Substitutions in a nanobody against a bacterial cupin

The starting design is a 113-residue nanobody modelled against a bacterial Cupin 2 conserved barrel domain-containing protein, mostly on its strands and loops. All structures here are computed, and each outcome comes from comparing predicted interfaces rather than from measurement.

Target: MHKTDINKLIKYSDDKPQKEIFYDSGGLKAQVVCLKAGQIIPPCKMTNDVLFYIIEGNGEITVDNKKEALFAGVSVIVSKEAESRSISAKIDMVILGVQARKETERE

Starting design: QVQLQESGGGLVQAGGSLRLSCAASGNISSLRNMGWYRQAPGKEREFVAAINKDGVTGYADSVKGRFTISRDNAKNTVYLQMNSLKPEDTAVYYCASLTTAYWGQGTQVTVSS

Here is the predicted structure of the unmutated complex.
Amino acid sequence: MHKTDINKLIKYSDDKPQKEIFYDSGGLKAQVVCLKAGQIIPPCKMTNDVLFYIIEGNGEITVDNKKEALFAGVSVIVSKEAESRSISAKIDMVILGVQARKETERE
Amino acid sequence: QVQLQESGGGLVQAGGSLRLSCAASGNISSLRNMGWYRQAPGKEREFVAAINKDGVTGYADSVKGRFTISRDNAKNTVYLQMNSLKPEDTAVYYCASLTTAYWGQGTQVTVSS
């Protein structure tokens, strides 16, 4: 059993979004991503299906030019079939990211 | 632990204004973002507004330009100024800090047409 208190992992940097991986076994990766207001996760293609759950904050996600508001309690699943995903923070955000992958698809 | 107590709800005519307050007490140093959420009968709870420790704000599209969130750190209180109220704003309004899972008990806002 792996228990993690995410509140103890929250950290921010003025330079860029911060990522803290708290579980990474061959089939499952879990991390906390923290963005200060105004920061972005730039557009990129996802290699696995990813669940994003907004723990705190407010912002926006763009997936293949479709935009959705993000706020605490929202979950969004981004398929690996999507061409790009970006996330922008309007106020400080704390995001849980979870992806499942096969051993041979590590990234 | 933190306690959150809302006040300021009530009945108001369409086009009117109300100011909600959320007083925080207890271990308030753990609070980061504070927010307002609302739930109308038979509907899902929805985001209204949020504010961080530095006063940066975010709003749901349905309330932008009409509602203003603010905070008074000296009083440990968050406010929601609601102007130009519409019947669709009728709901129970909750103050929350979701990272720490603290919710107020809610305050009823009823906007009559």

Numbering is sequential along each chain, not by an antibody scheme, and residues are the binder's unless marked as the target's.

In CDR1, Arg32 hydrogen-bonds to target Asn7 and touches target Ile10, while Asn33 hydrogen-bonds to target Glu56 and the backbone of target Asp92. In CDR2, Asn52 bonds to target Asp92 and Val56 meets target Ile91. CDR3 contributes Leu98 and Thr99. Framework Phe47 rests against target Asn58 and Phe71, and Lys64 lies near the similarly charged target Lys90.

Asn33 and Thr99 both bond to target Glu56, Gly58 in CDR2 grazes target Asn58 and Ile91, and Ala101 has no lasting contact. Would you expect Asn33Arg, Gly58Tyr, Thr99Asn and Ala101Gln to loosen the binder's hold?

Result: Yes, the predicted hold loosens. The candidate has no reliable placement, and no single substitution can be blamed.

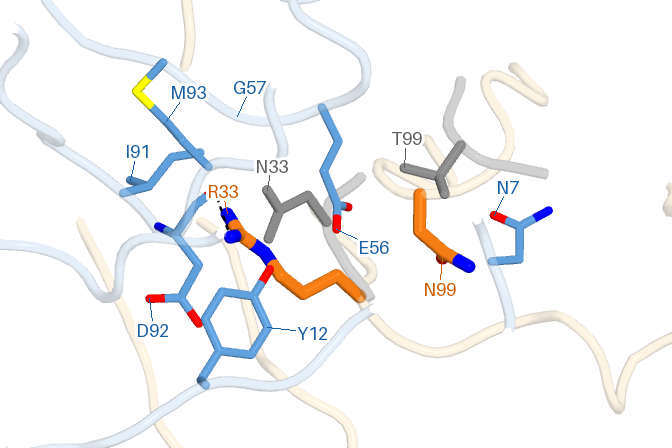
Asn33Arg and Thr99Asn near target Glu56 and Asp92, with old side chains gray, new ones orange and target residues blue. Dashes in these pictures mark polar contacts in a single prediction; a bond that most other predictions lack is treated as absent in the text.

Thr99 also leans on target Ile55, while Gly58 offers no side chain. Does a candidate with Gly58Phe and Thr99Asn gain or lose predicted affinity?

Result: It loses predicted affinity, and its position is uncertain. Threonine's fit beside target Ile55 and Glu56 may matter in this design.

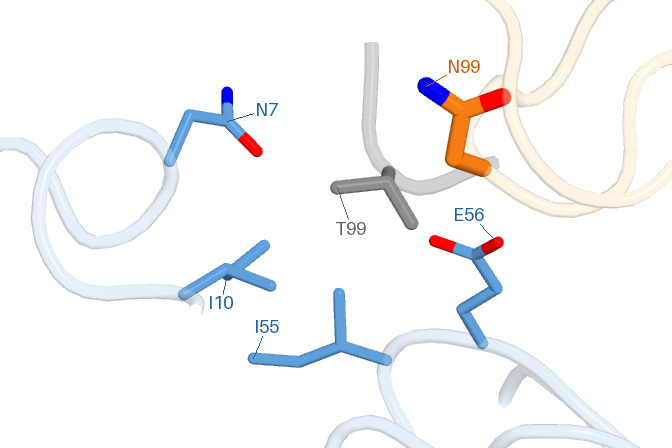
Thr99Asn near target Ile55 and Glu56.

Were the binder to carry Thr99Asn at that same contact, plus Ala101Arg at an unengaged CDR3 position, how would it fare against the current lead?

Result: Likely worse, with no dependable contacts to examine. Thr99Asn is common to every loss so far, although it has not been tested alone.

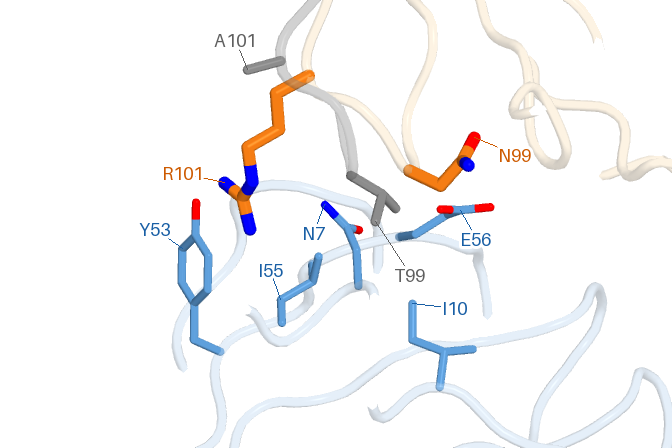
Thr99Asn and Ala101Arg, overlaid on the earlier pose, near target Tyr53, Ile55 and Glu56.

Met34 in CDR1 has no regular partner, unlike its neighbor Asn33 on target Glu56. Would you expect Asn33Leu, Met34Ile, Gly58Tyr and Thr99Asn to loosen the hold?

Result: Yes, the predicted hold loosens, and no clear pose emerges. Leucine's side chain cannot hydrogen-bond, which may contribute, but Thr99Asn is again present.

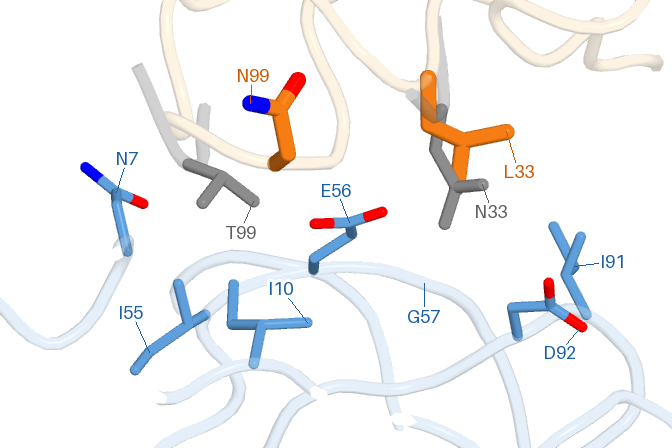
Asn33Leu and Thr99Asn near target Glu56 and Asp92.

Leu98 rests on target Ala72, and Ala101 is unengaged. Does a candidate with Leu98Gln and Ala101Arg gain or lose predicted affinity?

Result: Neither; predicted affinity is about unchanged. The placement is too uncertain to explain why, and the starting design remains the current lead.

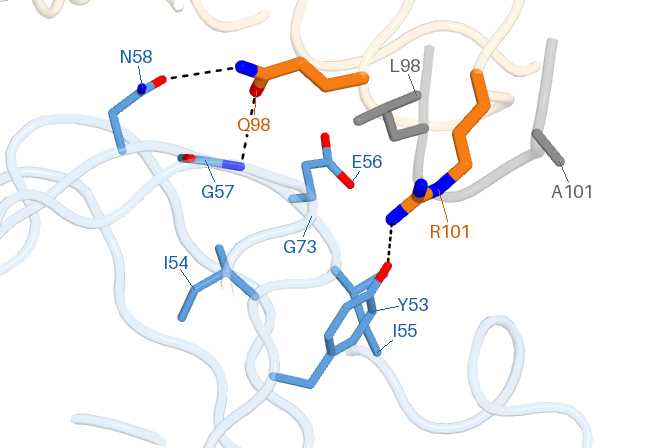
Leu98Gln and Ala101Arg near target Tyr53, Gly57 and Asn58.

Gly58 only brushes target Asn58 and Ile91, and Leu98 meets target Ala72. Were the binder to carry Gly58Phe and Leu98Gln, how would it fare?

Result: Likely far better, and this becomes the current lead. Phe58 lies against target Asn58 and Lys90, while Gln98 hydrogen-bonds to target Asn58 and the backbone of target Gly57. Arg32 now reaches target Glu56, Phe47 leaves target Phe71, and Lys64 is no longer near target Lys90. Neither substitution brought a gain in its earlier company, so the ring and amide may work together around this target loop.

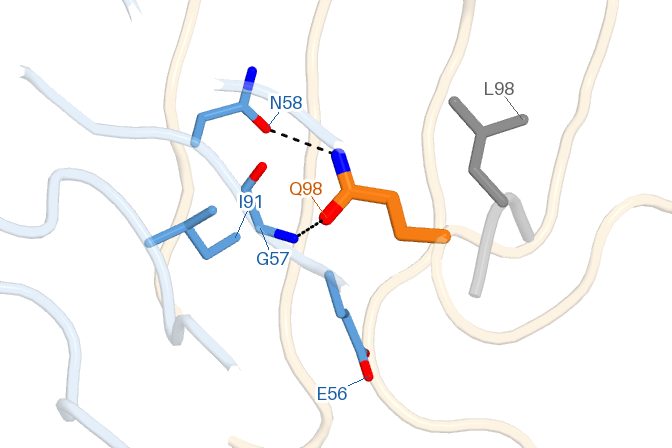
Leu98Gln near target Gly57 and Asn58, with the old binder overlaid on the new pose.

In this lead, Thr99 hydrogen-bonds to target Glu56 and Ala101 still lacks a partner. Would you expect Thr99Asn and Ala101Arg to loosen the hold?

Result: No, the predicted hold tightens, and both join the current lead. Asn99 rests against target Glu56, and Arg101 skims target Ala72 and Gly73. These contacts do not readily explain the gain. The same pair hurt the starting design, so its effect appears to depend on the surrounding interface.

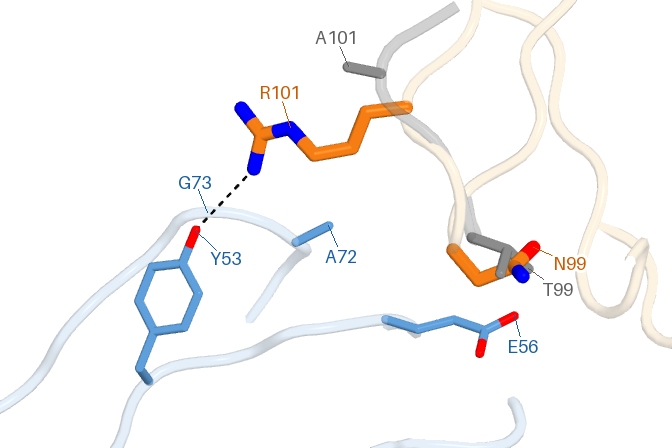
Thr99Asn and Ala101Arg near target Glu56, Ala72 and Gly73.

Arg32 forms a salt bridge with target Glu56, which Asn33 and Asn99 also touch, and Phe58 covers target Asn58 and Lys90. Do Arg32Asp, Asn33Leu, Phe58Leu and Asn99Asp raise or lower predicted affinity?

Result: Predicted affinity falls sharply, with no trustworthy pose. Two new acidic side chains beside target Glu56 plausibly repel it, though the other substitutions may share the blame.

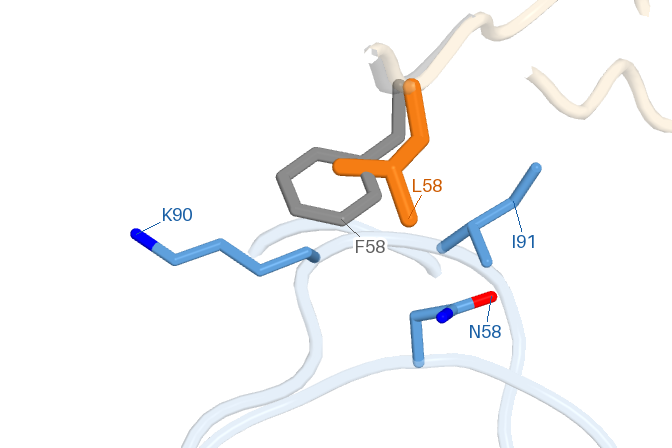
Phe58Leu, overlaid on the earlier pose, near target Asn58, Lys90 and Ile91.

Ile28 in CDR1 has no lasting contact, and Ile51 in CDR2 grazes target Ile91. With Ile28Leu and Ile51Val, how would the binder fare?

Result: Likely on par with the current lead, so neither is kept. Leu28 stays unengaged and Val51 still grazes target Ile91, as fits conservative changes at the margin.

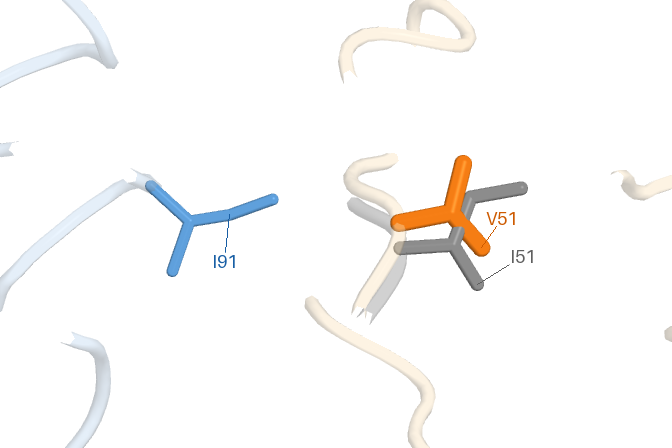
Ile51Val near target Ile91.

Asn52 touches target Ile91 and bonds to target Asp92, while Ser30 in CDR1 has no regular partner. Would you expect Ile28Leu, Ser30Asp, Ile51Val and Asn52Ser to loosen the hold?

Result: No, the predicted hold tightens, and all four enter the current lead. Ser52 keeps only the contact with target Ile91, and Asp30 is unengaged. Asp54 gains a salt bridge to target Lys36, though it also nears the like-charged target Asp92. Arg32 picks up target Ile10, and Phe47 leaves target Asn58. Since Ile28Leu and Ile51Val were neutral together, Ser30Asp or Asn52Ser probably matters; the smaller serine may let CDR2 settle differently.

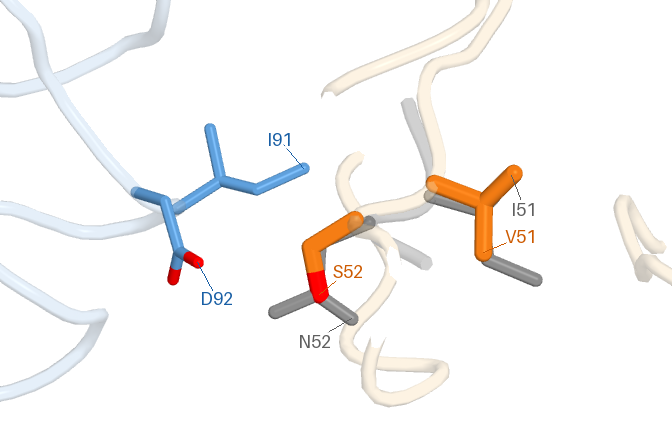
Asn52Ser and Ile51Val near target Ile91 and Asp92.

Asn33 sits among target Glu56, Ile91 and Asp92, and Asn99 against target Ile55 and Glu56. Does a candidate with Asn33Lys and Asn99Met gain or lose predicted affinity?

Result: It loses a great deal of predicted affinity and cannot be placed reliably. The longer side chains may not fit where the compact amides do.

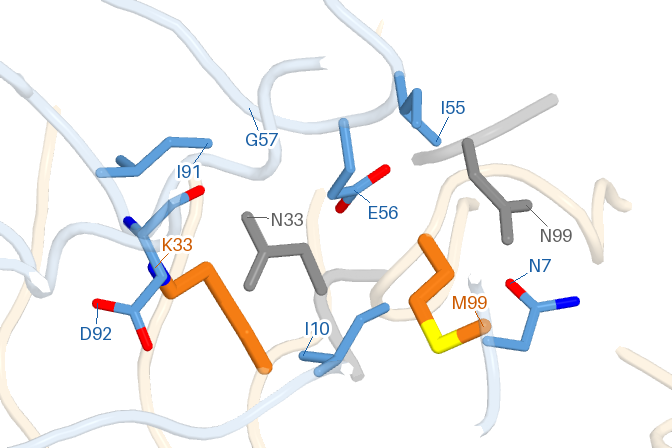
Asn33Lys and Asn99Met near target Ile55, Glu56 and Asp92.

Arg32 touches target Ile10 and pairs with target Glu56, while Ser52 meets target Ile91. Were the binder to carry Arg32Leu and Ser52Leu, how would it fare?

Result: Likely far worse than the current lead. The pose is uncertain, but Leu32 cannot form the salt bridge, and Leu52 may crowd target Ile91.

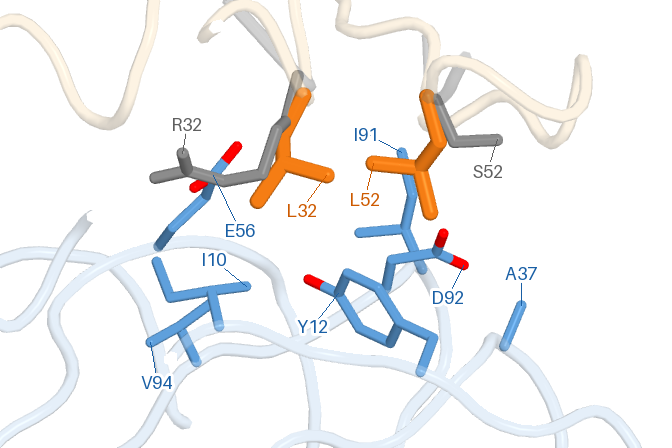
Arg32Leu and Ser52Leu, overlaid on the earlier pose, near target Ile10, Glu56 and Ile91.

Arg32 and Asn33 both engage target Glu56. Would you expect Arg32Phe and Asn33Trp to loosen the hold?

Result: Yes, the predicted hold loosens greatly, with no settled placement. Bulky aromatic rings probably suit this acidic patch poorly.

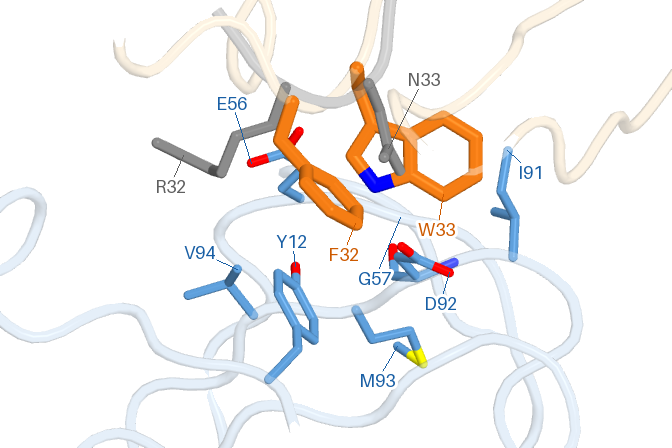
Arg32Phe and Asn33Trp, overlaid on the earlier pose, near target Tyr12, Glu56 and Asp92.

Ser52 and Phe58 touch target Ile91, Gln98 bonds to target Gly57 and Asn58, and Asp30 is unengaged. Do the reversions Asp30Ser, Ser52Asn, Phe58Gly and Gln98Leu raise or lower predicted affinity?

Result: Predicted affinity drops steeply, and the pose becomes unreliable. Losing the ring and glutamine's hydrogen bonds is a plausible cause, though the four effects cannot be separated.

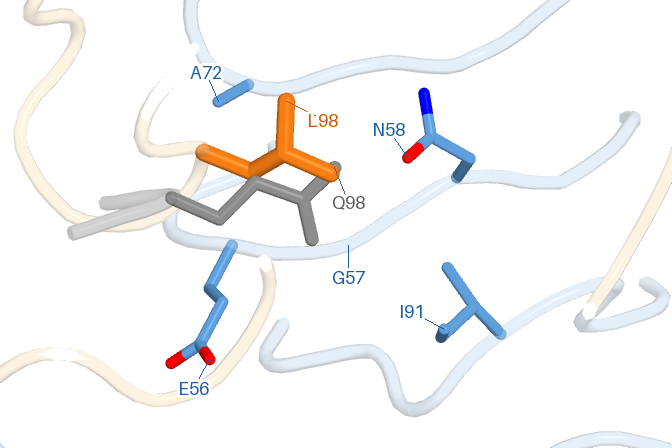
Gln98Leu near target Gly57, Asn58 and Ala72.

Val51 skims target Ile91 and Thr100 skims target Ala72, while Phe58 and Gln98 share target Asn58. With Val51Ile, Phe58Tyr, Gln98Leu and Thr100Gly, how would the binder fare?

Result: Likely worse than the current lead. Ile51, Tyr58 and Gly100 keep their predecessors' contacts. Leu98 touches target Ile91 and bonds backbone to backbone with target Gly57, but the bond to target Asn58 is gone. Arg32 trades target Ile10 and Glu56 for target Tyr12 and a salt bridge to target Asp92, and Asn33 gains a bond to target Glu56. The missing glutamine bond or this rearrangement may explain the decline.

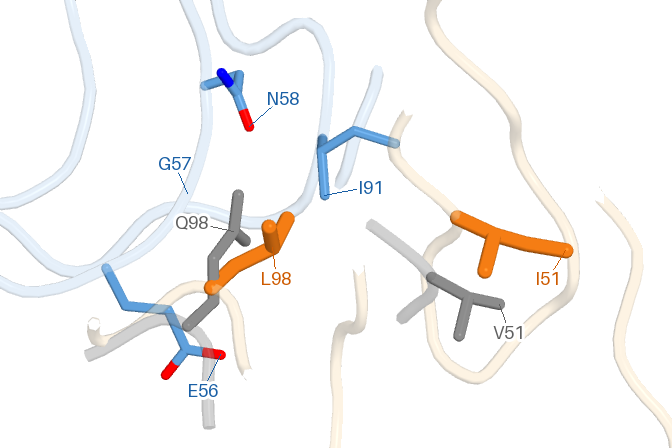
Gln98Leu and Val51Ile near target Gly57, Asn58 and Ile91.

Ser52 rests on target Ile91, and Gln98 bonds to target Gly57 and Asn58. Would you expect Ser52Asn and Gln98Leu to loosen the hold?

Result: Yes, the predicted hold is much looser, without a dependable pose. Phe58 is still present, so the ring apparently needs the small serine, the polar glutamine or both.

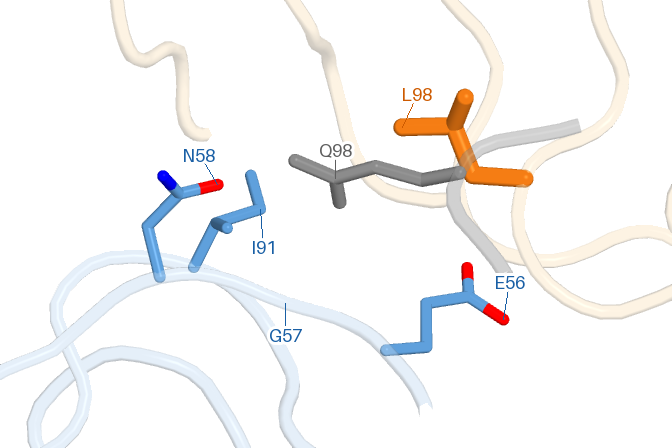
Gln98Leu near target Gly57 and Asn58.

Asn33 bonds to target Glu56 and Asp92, and Ala50 in CDR2 just reaches target Ile91. Does a candidate with Asn33Trp and Ala50Ile gain or lose predicted affinity?

Result: It loses predicted affinity heavily. Its placement is unclear, but both substitutions add bulk near target Ile91 and may overfill the space.

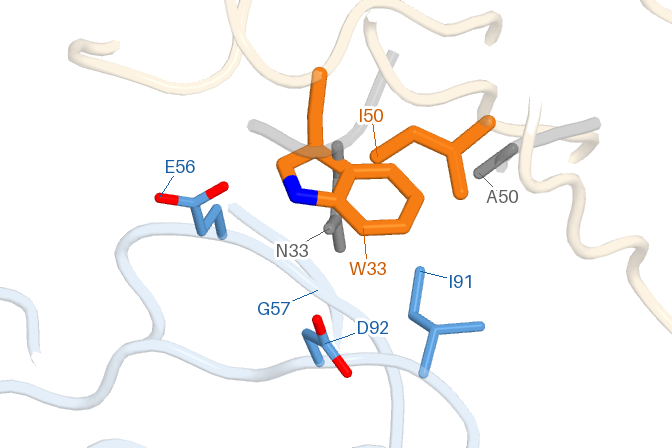
Asn33Trp and Ala50Ile near target Glu56, Ile91 and Asp92.

Asp54 pairs with target Lys36 near target Asp92, and Phe58 covers target Asn58, Lys90 and Ile91. Were the binder to carry Asp54Gln and Phe58Arg, how would it fare?

Result: Likely far worse, with no convincing pose. Gln54 gives up the salt bridge, and Arg58 may be repelled by target Lys90.

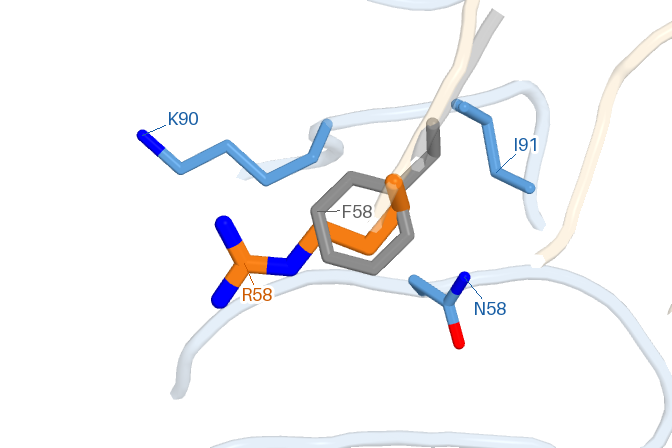
Phe58Arg near target Asn58, Lys90 and Ile91.

The best design overall carries Ile28Leu, Ser30Asp, Ile51Val, Asn52Ser, Gly58Phe, Leu98Gln, Thr99Asn and Ala101Arg. It is predicted to be far better than the start, with moderate confidence in its modelled interface.

Final design: QVQLQESGGGLVQAGGSLRLSCAASGNLSDLRNMGWYRQAPGKEREFVAAVSKDGVTFYADSVKGRFTISRDNAKNTVYLQMNSLKPEDTAVYYCASQNTRYWGQGTQVTVSS

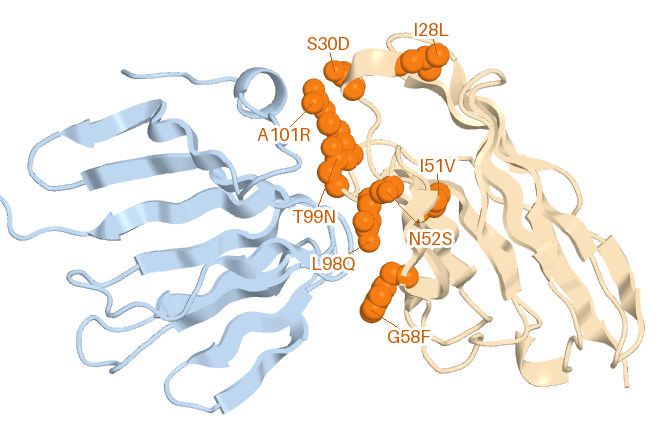
The final complex, with the target pale blue, the binder pale orange and the substituted side chains as orange spheres.

The predictions favor a binder that engages two target stretches, Ile55 to Asn58 and Lys90 to Asp92. The largest gain pairs an aromatic ring at binder position 58 with a hydrogen-bonding glutamine at 98. Around target Glu56, they favor positively charged Arg32 and compact Asn33, with Asn99 and Arg101 helping as a pair once Phe58 and Gln98 are present. In CDR2, they favor small Ser52 beside target Ile91 and acidic Asp54 facing target Lys36.

They disfavor bulky or hydrophobic replacements at 32 and 33, acids beside target Glu56, larger side chains at 50 and 52, a positive charge at 58, and a return to leucine at 98. Every candidate combines substitutions, so these preferences for individual positions remain inferences.